The binder covered a surface of Immunity protein 51, from Actinomycetes, made of strands bearing aromatic and acidic side chains, an adjoining helix, a threonine-bearing loop and both ends of the chain. The binder was a nanobody of 114 residues.

Target: MPFLVVERDQFVARFPASPADDLEQLEDQDFYVTLTGGPTYYATVMTLGAIDAALRRWAVTGEAAGGRYFFTTDLVITPRPGLTAMIDAIEGLVREGEIGGACQVIPDPT

Starting nanobody: QVQLVESGGGLVQAGGSLRLSCAASGSTGDFKRAGWYRQAPGKQRELVAAILSNVVKVYADSVKGRFTLSRDNAKNTVYLQMNSLKPEDTAVYYCNVKNSNDYWGQGTQVTVSS

Predicted complex (target, then binder):
Amino acid sequence: MPFLVVERDQFVARFPASPADDLEQLEDQDFYVTLTGGPTYYATVMTLGAIDAALRRWAVTGEAAGGRYFFTTDLVITPRPGLTAMIDAIEGLVREGEIGGACQVIPDPT
Amino acid sequence: QVQLVESGGGLVQAGGSLRLSCAASGSTGDFKRAGWYRQAPGKQRELVAAILSNVVKVYADSVKGRFTLSRDNAKNTVYLQMNSLKPEDTAVYYCNVKNSNDYWGQGTQVTVSS
């Protein structure tokens, strides 16, 4: 299955959603972010709403000590849902030089 | 709730083969990432191979052409076939599955003797 692609000056972001998805309602999306001339990073972008939903579910299932903490690797949090907000957050991390501290490097998925 | 059961590690001569298995119990749906990491003594844990979004396989450069990742959806199991093993492949291998949580196996030792 092909990725959807968003291009910016400093990076290309790829993500596994279909064009039929409502991209401006995304709340939990992984991105593969390739810097121009640089490595590819794995980012998990979630809204506070998605995190809260996970914590509430874990309170019932017993995961994460009954939802007493939230932890996932490569996490970037956005206050608003949607592809636009998520890409803006990624772009900020790239411009500020923060993505390498927040997200792991992966092999290029292309 | 996802629980991971790893198997298939051991001692093998250089040039030999091993097949690692990771059976996931509980949820059988789509994972964001499923695969294998490894950690050798004194080194950082590194991604060996993963299936991203149930579709795209990625491999560390050091294992491309020698290791093959596959998934049996009916058994909810991820496999790592390791061929042409080298002493530098010696490490503890960890199964990893990611959705909202990250789930990790306890690790299985792979030792490749010269």

Residues are numbered sequentially along each chain, without an antibody numbering scheme. All structures and outcomes here were computed from models of the interface, and none was measured. Each step was compared with the parent, the best design up to that point.

The first step, K57T, replaced a CDR2 lysine that had no lasting contact with the target. It was predicted to be neutral, and the parent was kept. Threonine made no lasting contact either, so the position probably contributed little to recognition.

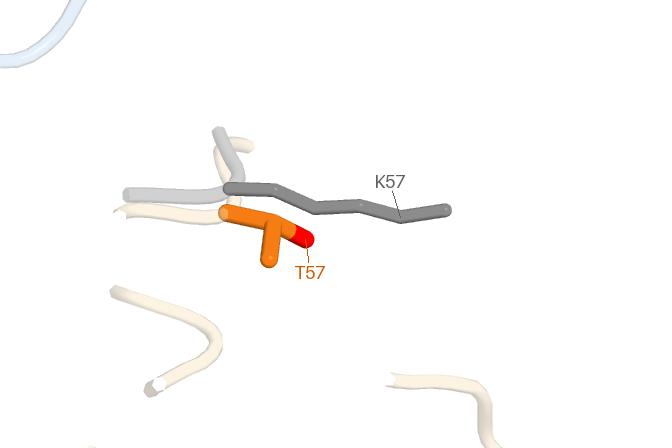
K57T, with no target residue near enough to draw; close-ups show the old side chain in gray, the new one in orange and target residues in blue. Here and below, any dashes link polar atoms that lie close in one sampled model; a bond that most other predictions lack is treated as absent in the text.

L52W enlarged a CDR2 leucine that rested against the target's Y32 and Y42. Predicted affinity fell sharply. The model could no longer place the binder reliably, which suggested that an indole was too bulky for a space that suited leucine.

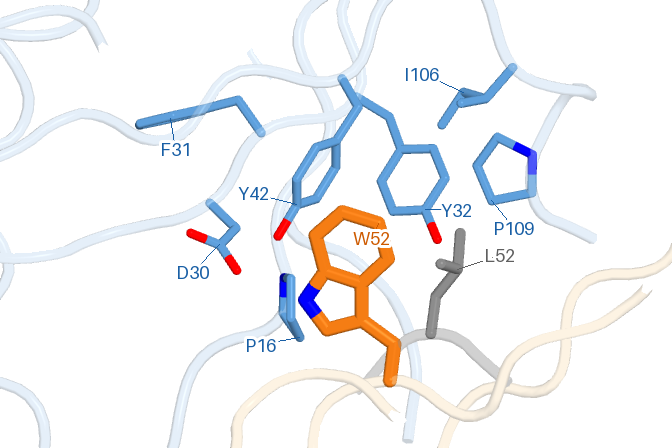
L52W among target residues including P16, Y32, Y42 and I106.

D102G removed a CDR3 aspartate that lay against the target's T73 and hydrogen-bonded to T72, T73 and the T73 backbone. The replacement was predicted to be strongly deleterious. No dependable pose emerged, and either the missing carboxylate or glycine's flexibility could have been responsible.

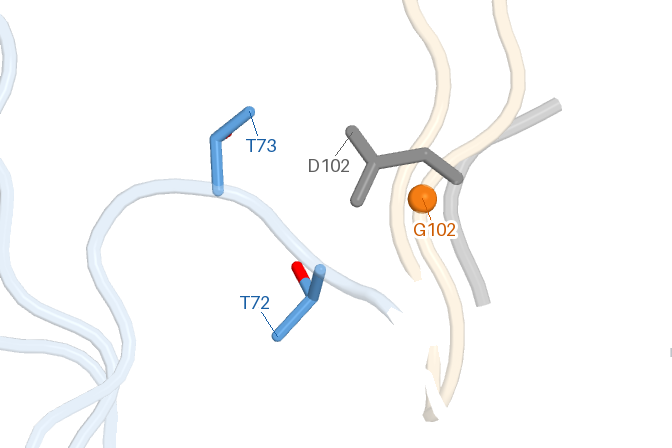
D102G beside the target's T72 and T73.

D102A exchanged the same hydrogen-bonding side chain for a methyl group. It came out far behind in the prediction, again without a reliable pose. Since alanine lacks glycine's unusual freedom, the lost hydrogen bonds became the likelier explanation for both results.

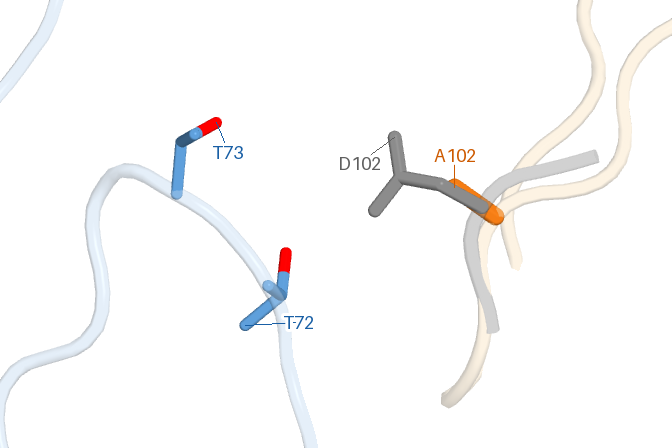
D102A with the target's T72 and T73.

V55E put a charge in CDR2 where valine had touched the target's M1. Predicted affinity was higher, and this design became the parent. The glutamate made no steady contact, but the binder's neighboring N54 gained a hydrogen bond to the target's M1 backbone and contact with P16. Meanwhile the binder's K32 lost its contact and salt bridge with the target's D30, and the binder's R33 its salt bridge with D74. The benefit may have come indirectly, from a resettling of CDR2.

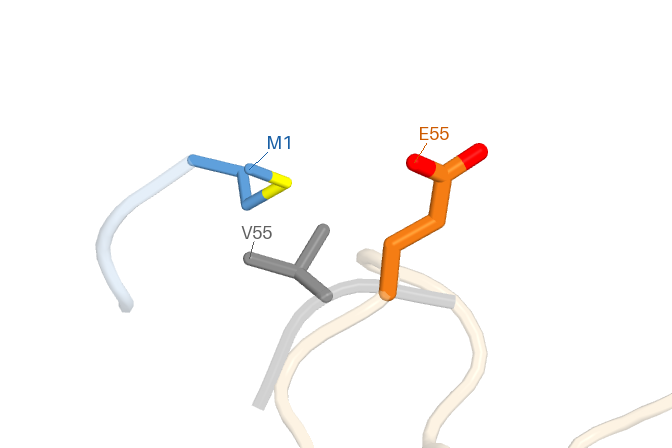
V55E near the target's M1.

S100D altered a CDR3 serine that sat against the target's W58 and bonded through its backbone to T72. It was predicted to impair binding severely. The aspartate touched the target's A54 and W58 and formed a salt bridge with R57, but it also came close to D28. Repulsion from that carboxylate, perhaps with the cost of partly burying a charge, apparently outweighed the new ion pair.

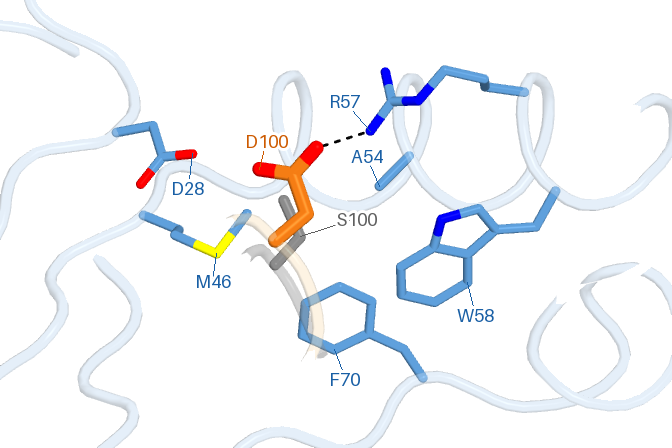
S100D among the target's D28, A54, R57 and W58.

R33T shortened a CDR1 arginine that lay on the target's Y42. Predicted affinity was lower. The binder adopted a different pose, in which threonine only grazed the target's E24. A short side chain probably could not supply the contact with Y42 that helped to orient the binder.

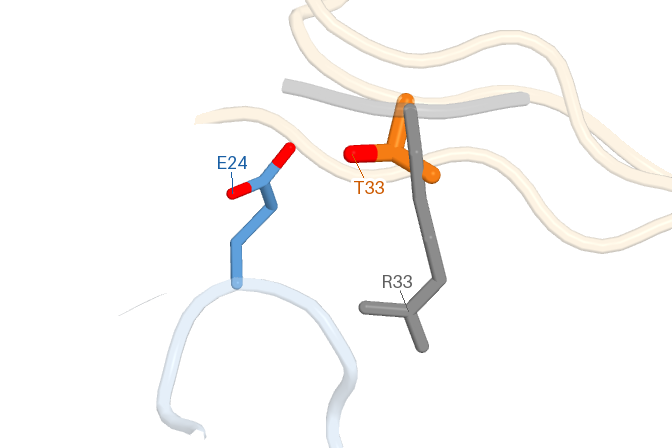
R33T and the target's E24, with the old binder superimposed on the new pose.

S100A removed the hydroxyl from the serine next to the target's W58 and T72. Predicted affinity was essentially unchanged, and serine was retained. Alanine preserved both the W58 contact and the backbone hydrogen bond to T72. The hydroxyl thus seemed dispensable, and a small, uncharged residue sufficient.

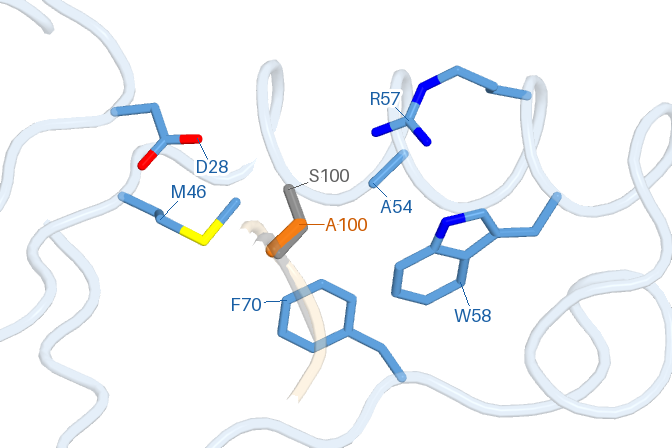
S100A with the target's D28, R57, W58 and F70.

R33W substituted an aromatic ring for the arginine on the target's Y42. The step was predicted to be neutral and was not carried forward. Tryptophan kept the Y42 contact and reached the target's I106, although the binder's S100 lost its backbone bond to T72. Taken with the threonine result, this suggested that reach mattered more than charge at position 33.

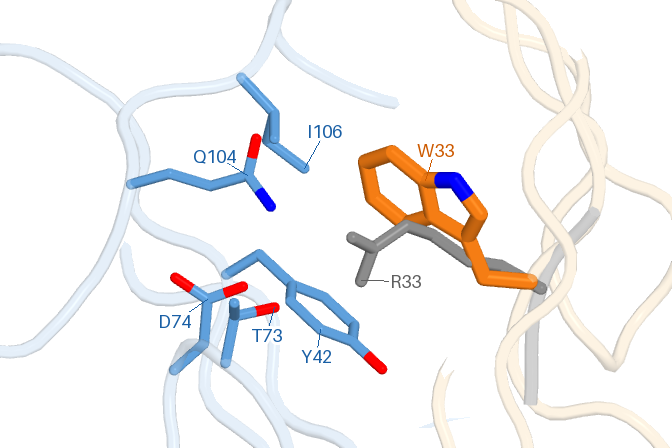
R33W near the target's Y42, D74, Q104 and I106.

N101D turned a CDR3 asparagine that touched the target's W58 into an acid of similar shape. Predicted affinity dropped steeply. The aspartate left W58 and only brushed the target's F71 and T72, while the binder's V2 and Y103 lost their hold on the target's E63. A negative charge was probably ill suited to an aromatic patch with a glutamate nearby.

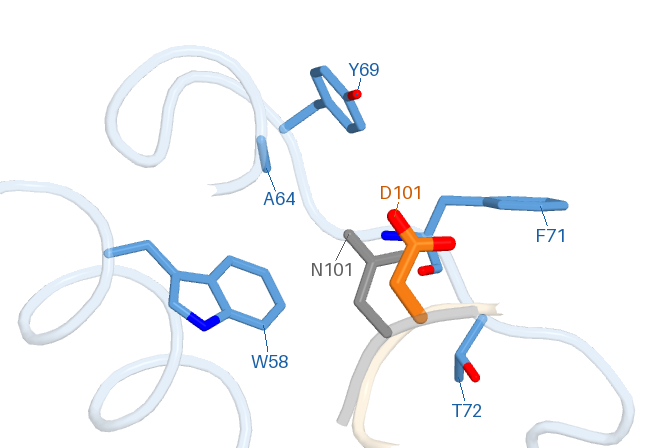
N101D among the target's W58, A64, Y69, F71 and T72.

S53D replaced a CDR2 serine in marginal contact with the target's P16 and D30. It was predicted to be highly deleterious. Aspartate settled against P16 and the binder's K32 regained its salt bridge with the target's D30, but the binder's S100 lost its backbone bond to T72. These contacts did not explain so large a loss, though a carboxylate near the target's D30 may have been unfavorable.

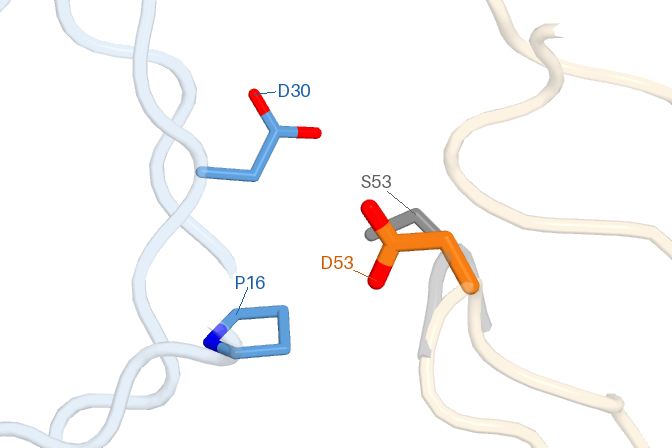
S53D beside the target's P16 and D30.

D102N kept the shape of the aspartate bonded to the target's T72 and T73 while removing its charge. It came out behind in the prediction. Asparagine made only slight contact with the threonines, the binder's K98 lost a hydrogen bond to T73, and the binder's own D30 approached the like-charged D28 of the target. As with glycine and alanine, the likely cause was loss of the carboxylate, a stronger acceptor for hydroxyl and backbone donors than an amide.

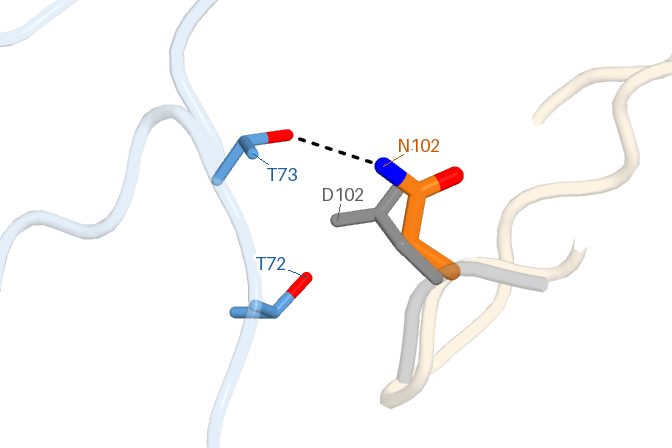
D102N against the target's T72 and T73.

K32F replaced a CDR1 lysine that formed a salt bridge with the target's D28 and touched T44. Predicted affinity fell. Phenylalanine lay against the target's D28, D30 and T44, and the binder's K98 again lost a bond to T73. The ring occupied the space, but presumably made a poor partner for acidic side chains.

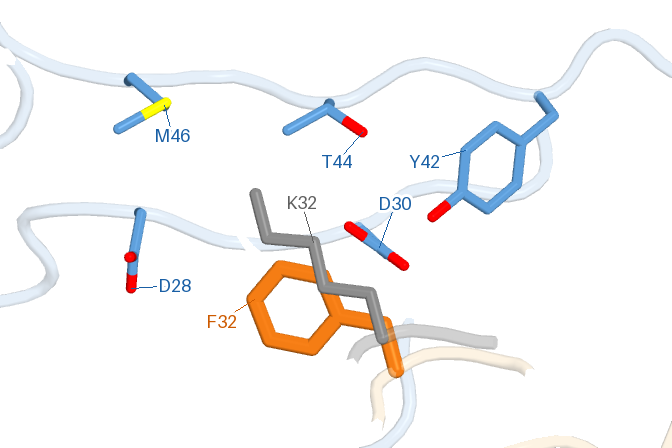
K32F with the target's D28, D30, Y42 and T44.

K98Y changed a CDR3 lysine that ran along the target's Y42 and hydrogen-bonded to T72, T73 and the T73 backbone. The replacement was predicted to impair binding. Tyrosine kept Y42 and bonded to the target's T44 and T72, but not to T73. The binder's D102 also lost a bond to T73, and its S100 lost both W58 and the backbone bond to T72. The rigid ring seemed to disturb a network that the flexible lysine had supported.

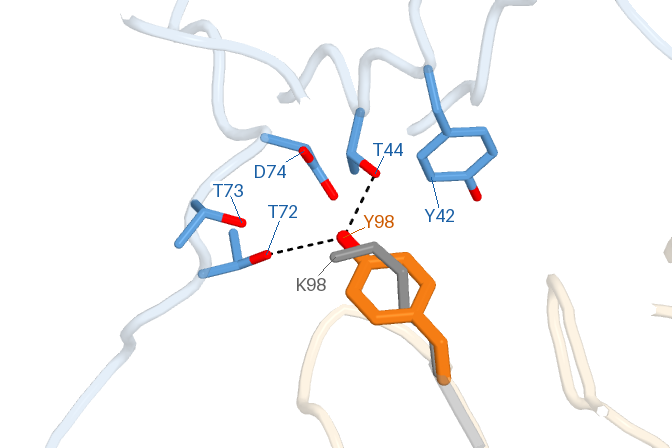
K98Y among the target's Y42, T44, T72, T73 and D74.

N101R placed a long, basic side chain where asparagine had touched the target's W58. It was predicted to be beneficial, and the design, which retained V55E, became the parent. Arginine kept W58, extended to the target's A64 and hydrogen-bonded to Y69, while the binder's Q1 took over from V2 against the target's E63. Greater reach and a positive charge plausibly suited the same aromatic, acid-flanked patch that had disfavored aspartate.

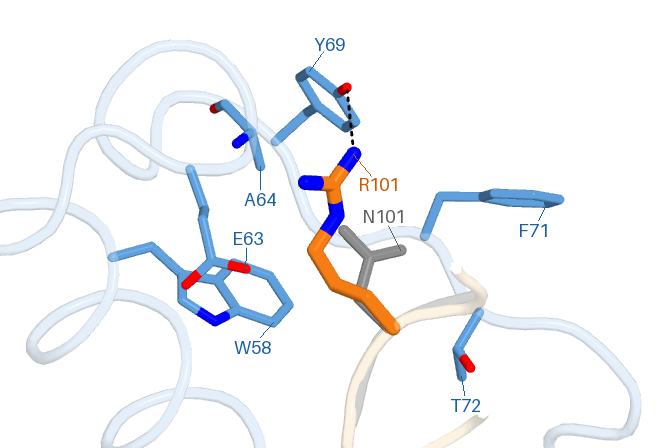
N101R among the target's W58, E63, A64 and Y69.

S53D was then made in the new parent, where the serine only skimmed the target's P16. Predicted affinity was lower. Aspartate again rested on P16, and the binder's K32 and K98 gained salt bridges with the target's D30 and D74, respectively. However, K98 lost its bond to T72, and the binder's V58 lost contact with the target's P107. In both parents, then, this acid cost a hydrogen bond to T72, hinting that it shifted the wider interface in a way extra salt bridges could not repay.

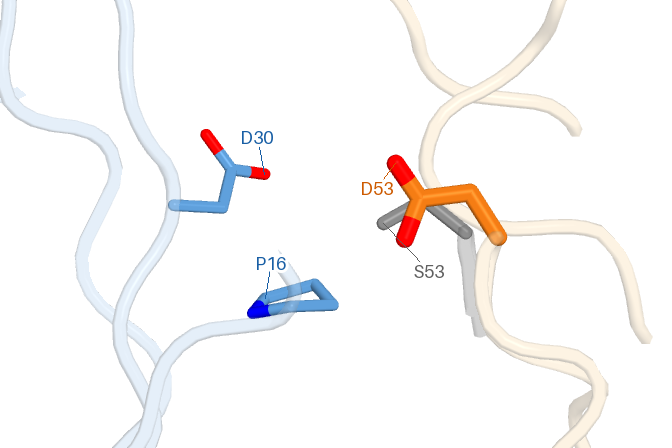
S53D in the parent carrying R101, with the target's P16 and D30.

The best design overall was V55E+N101R. Its predicted affinity was far higher than that of the starting nanobody, and its interface was modelled with confidence.

Final nanobody: QVQLVESGGGLVQAGGSLRLSCAASGSTGDFKRAGWYRQAPGKQRELVAAILSNEVKVYADSVKGRFTLSRDNAKNTVYLQMNSLKPEDTAVYYCNVKNSRDYWGQGTQVTVSS

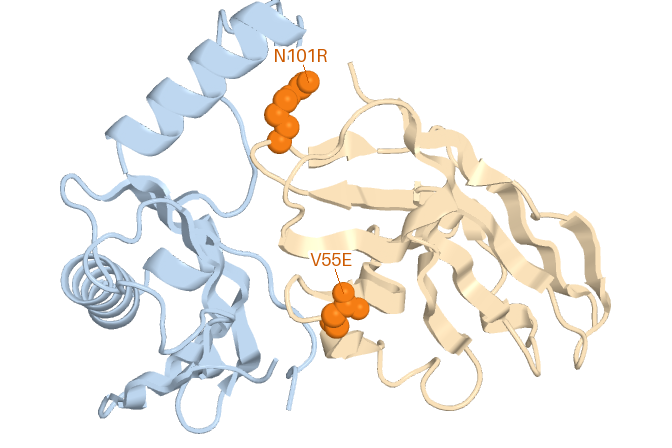
The final complex, with the target in pale blue, the binder in pale orange and the side chains that differ from the start as orange spheres.

The predictions favored a binder that gripped the target's T72 and T73 with a carboxylate at position 102 and a lysine at 98. Beside these, they favored a small, uncharged residue at binder position 100 and an arginine at 101 spanning the target's W58, A64 and Y69. On the strands, the target's D28 was better matched by lysine than phenylalanine at binder position 32, Y42 by a large side chain at 33, and Y32 by a moderately sized hydrophobic residue at 52. Glutamate was preferred to valine at binder position 55, apparently indirectly, while 57 tolerated threonine. The binder's L47, V56 and V58 covered the target's F3, I106, P107 and P109, though these contacts were never tested by replacement.

The changes to avoid, by the same predictions, were acids at binder positions 53, 100 and 101, bulky rings at 52 and 98, a short side chain at 33, and loss of the charge at 32 or 102. New salt bridges were no guarantee of higher predicted affinity, especially when they came with a nearby like charge or a weakened hold on the threonine loop.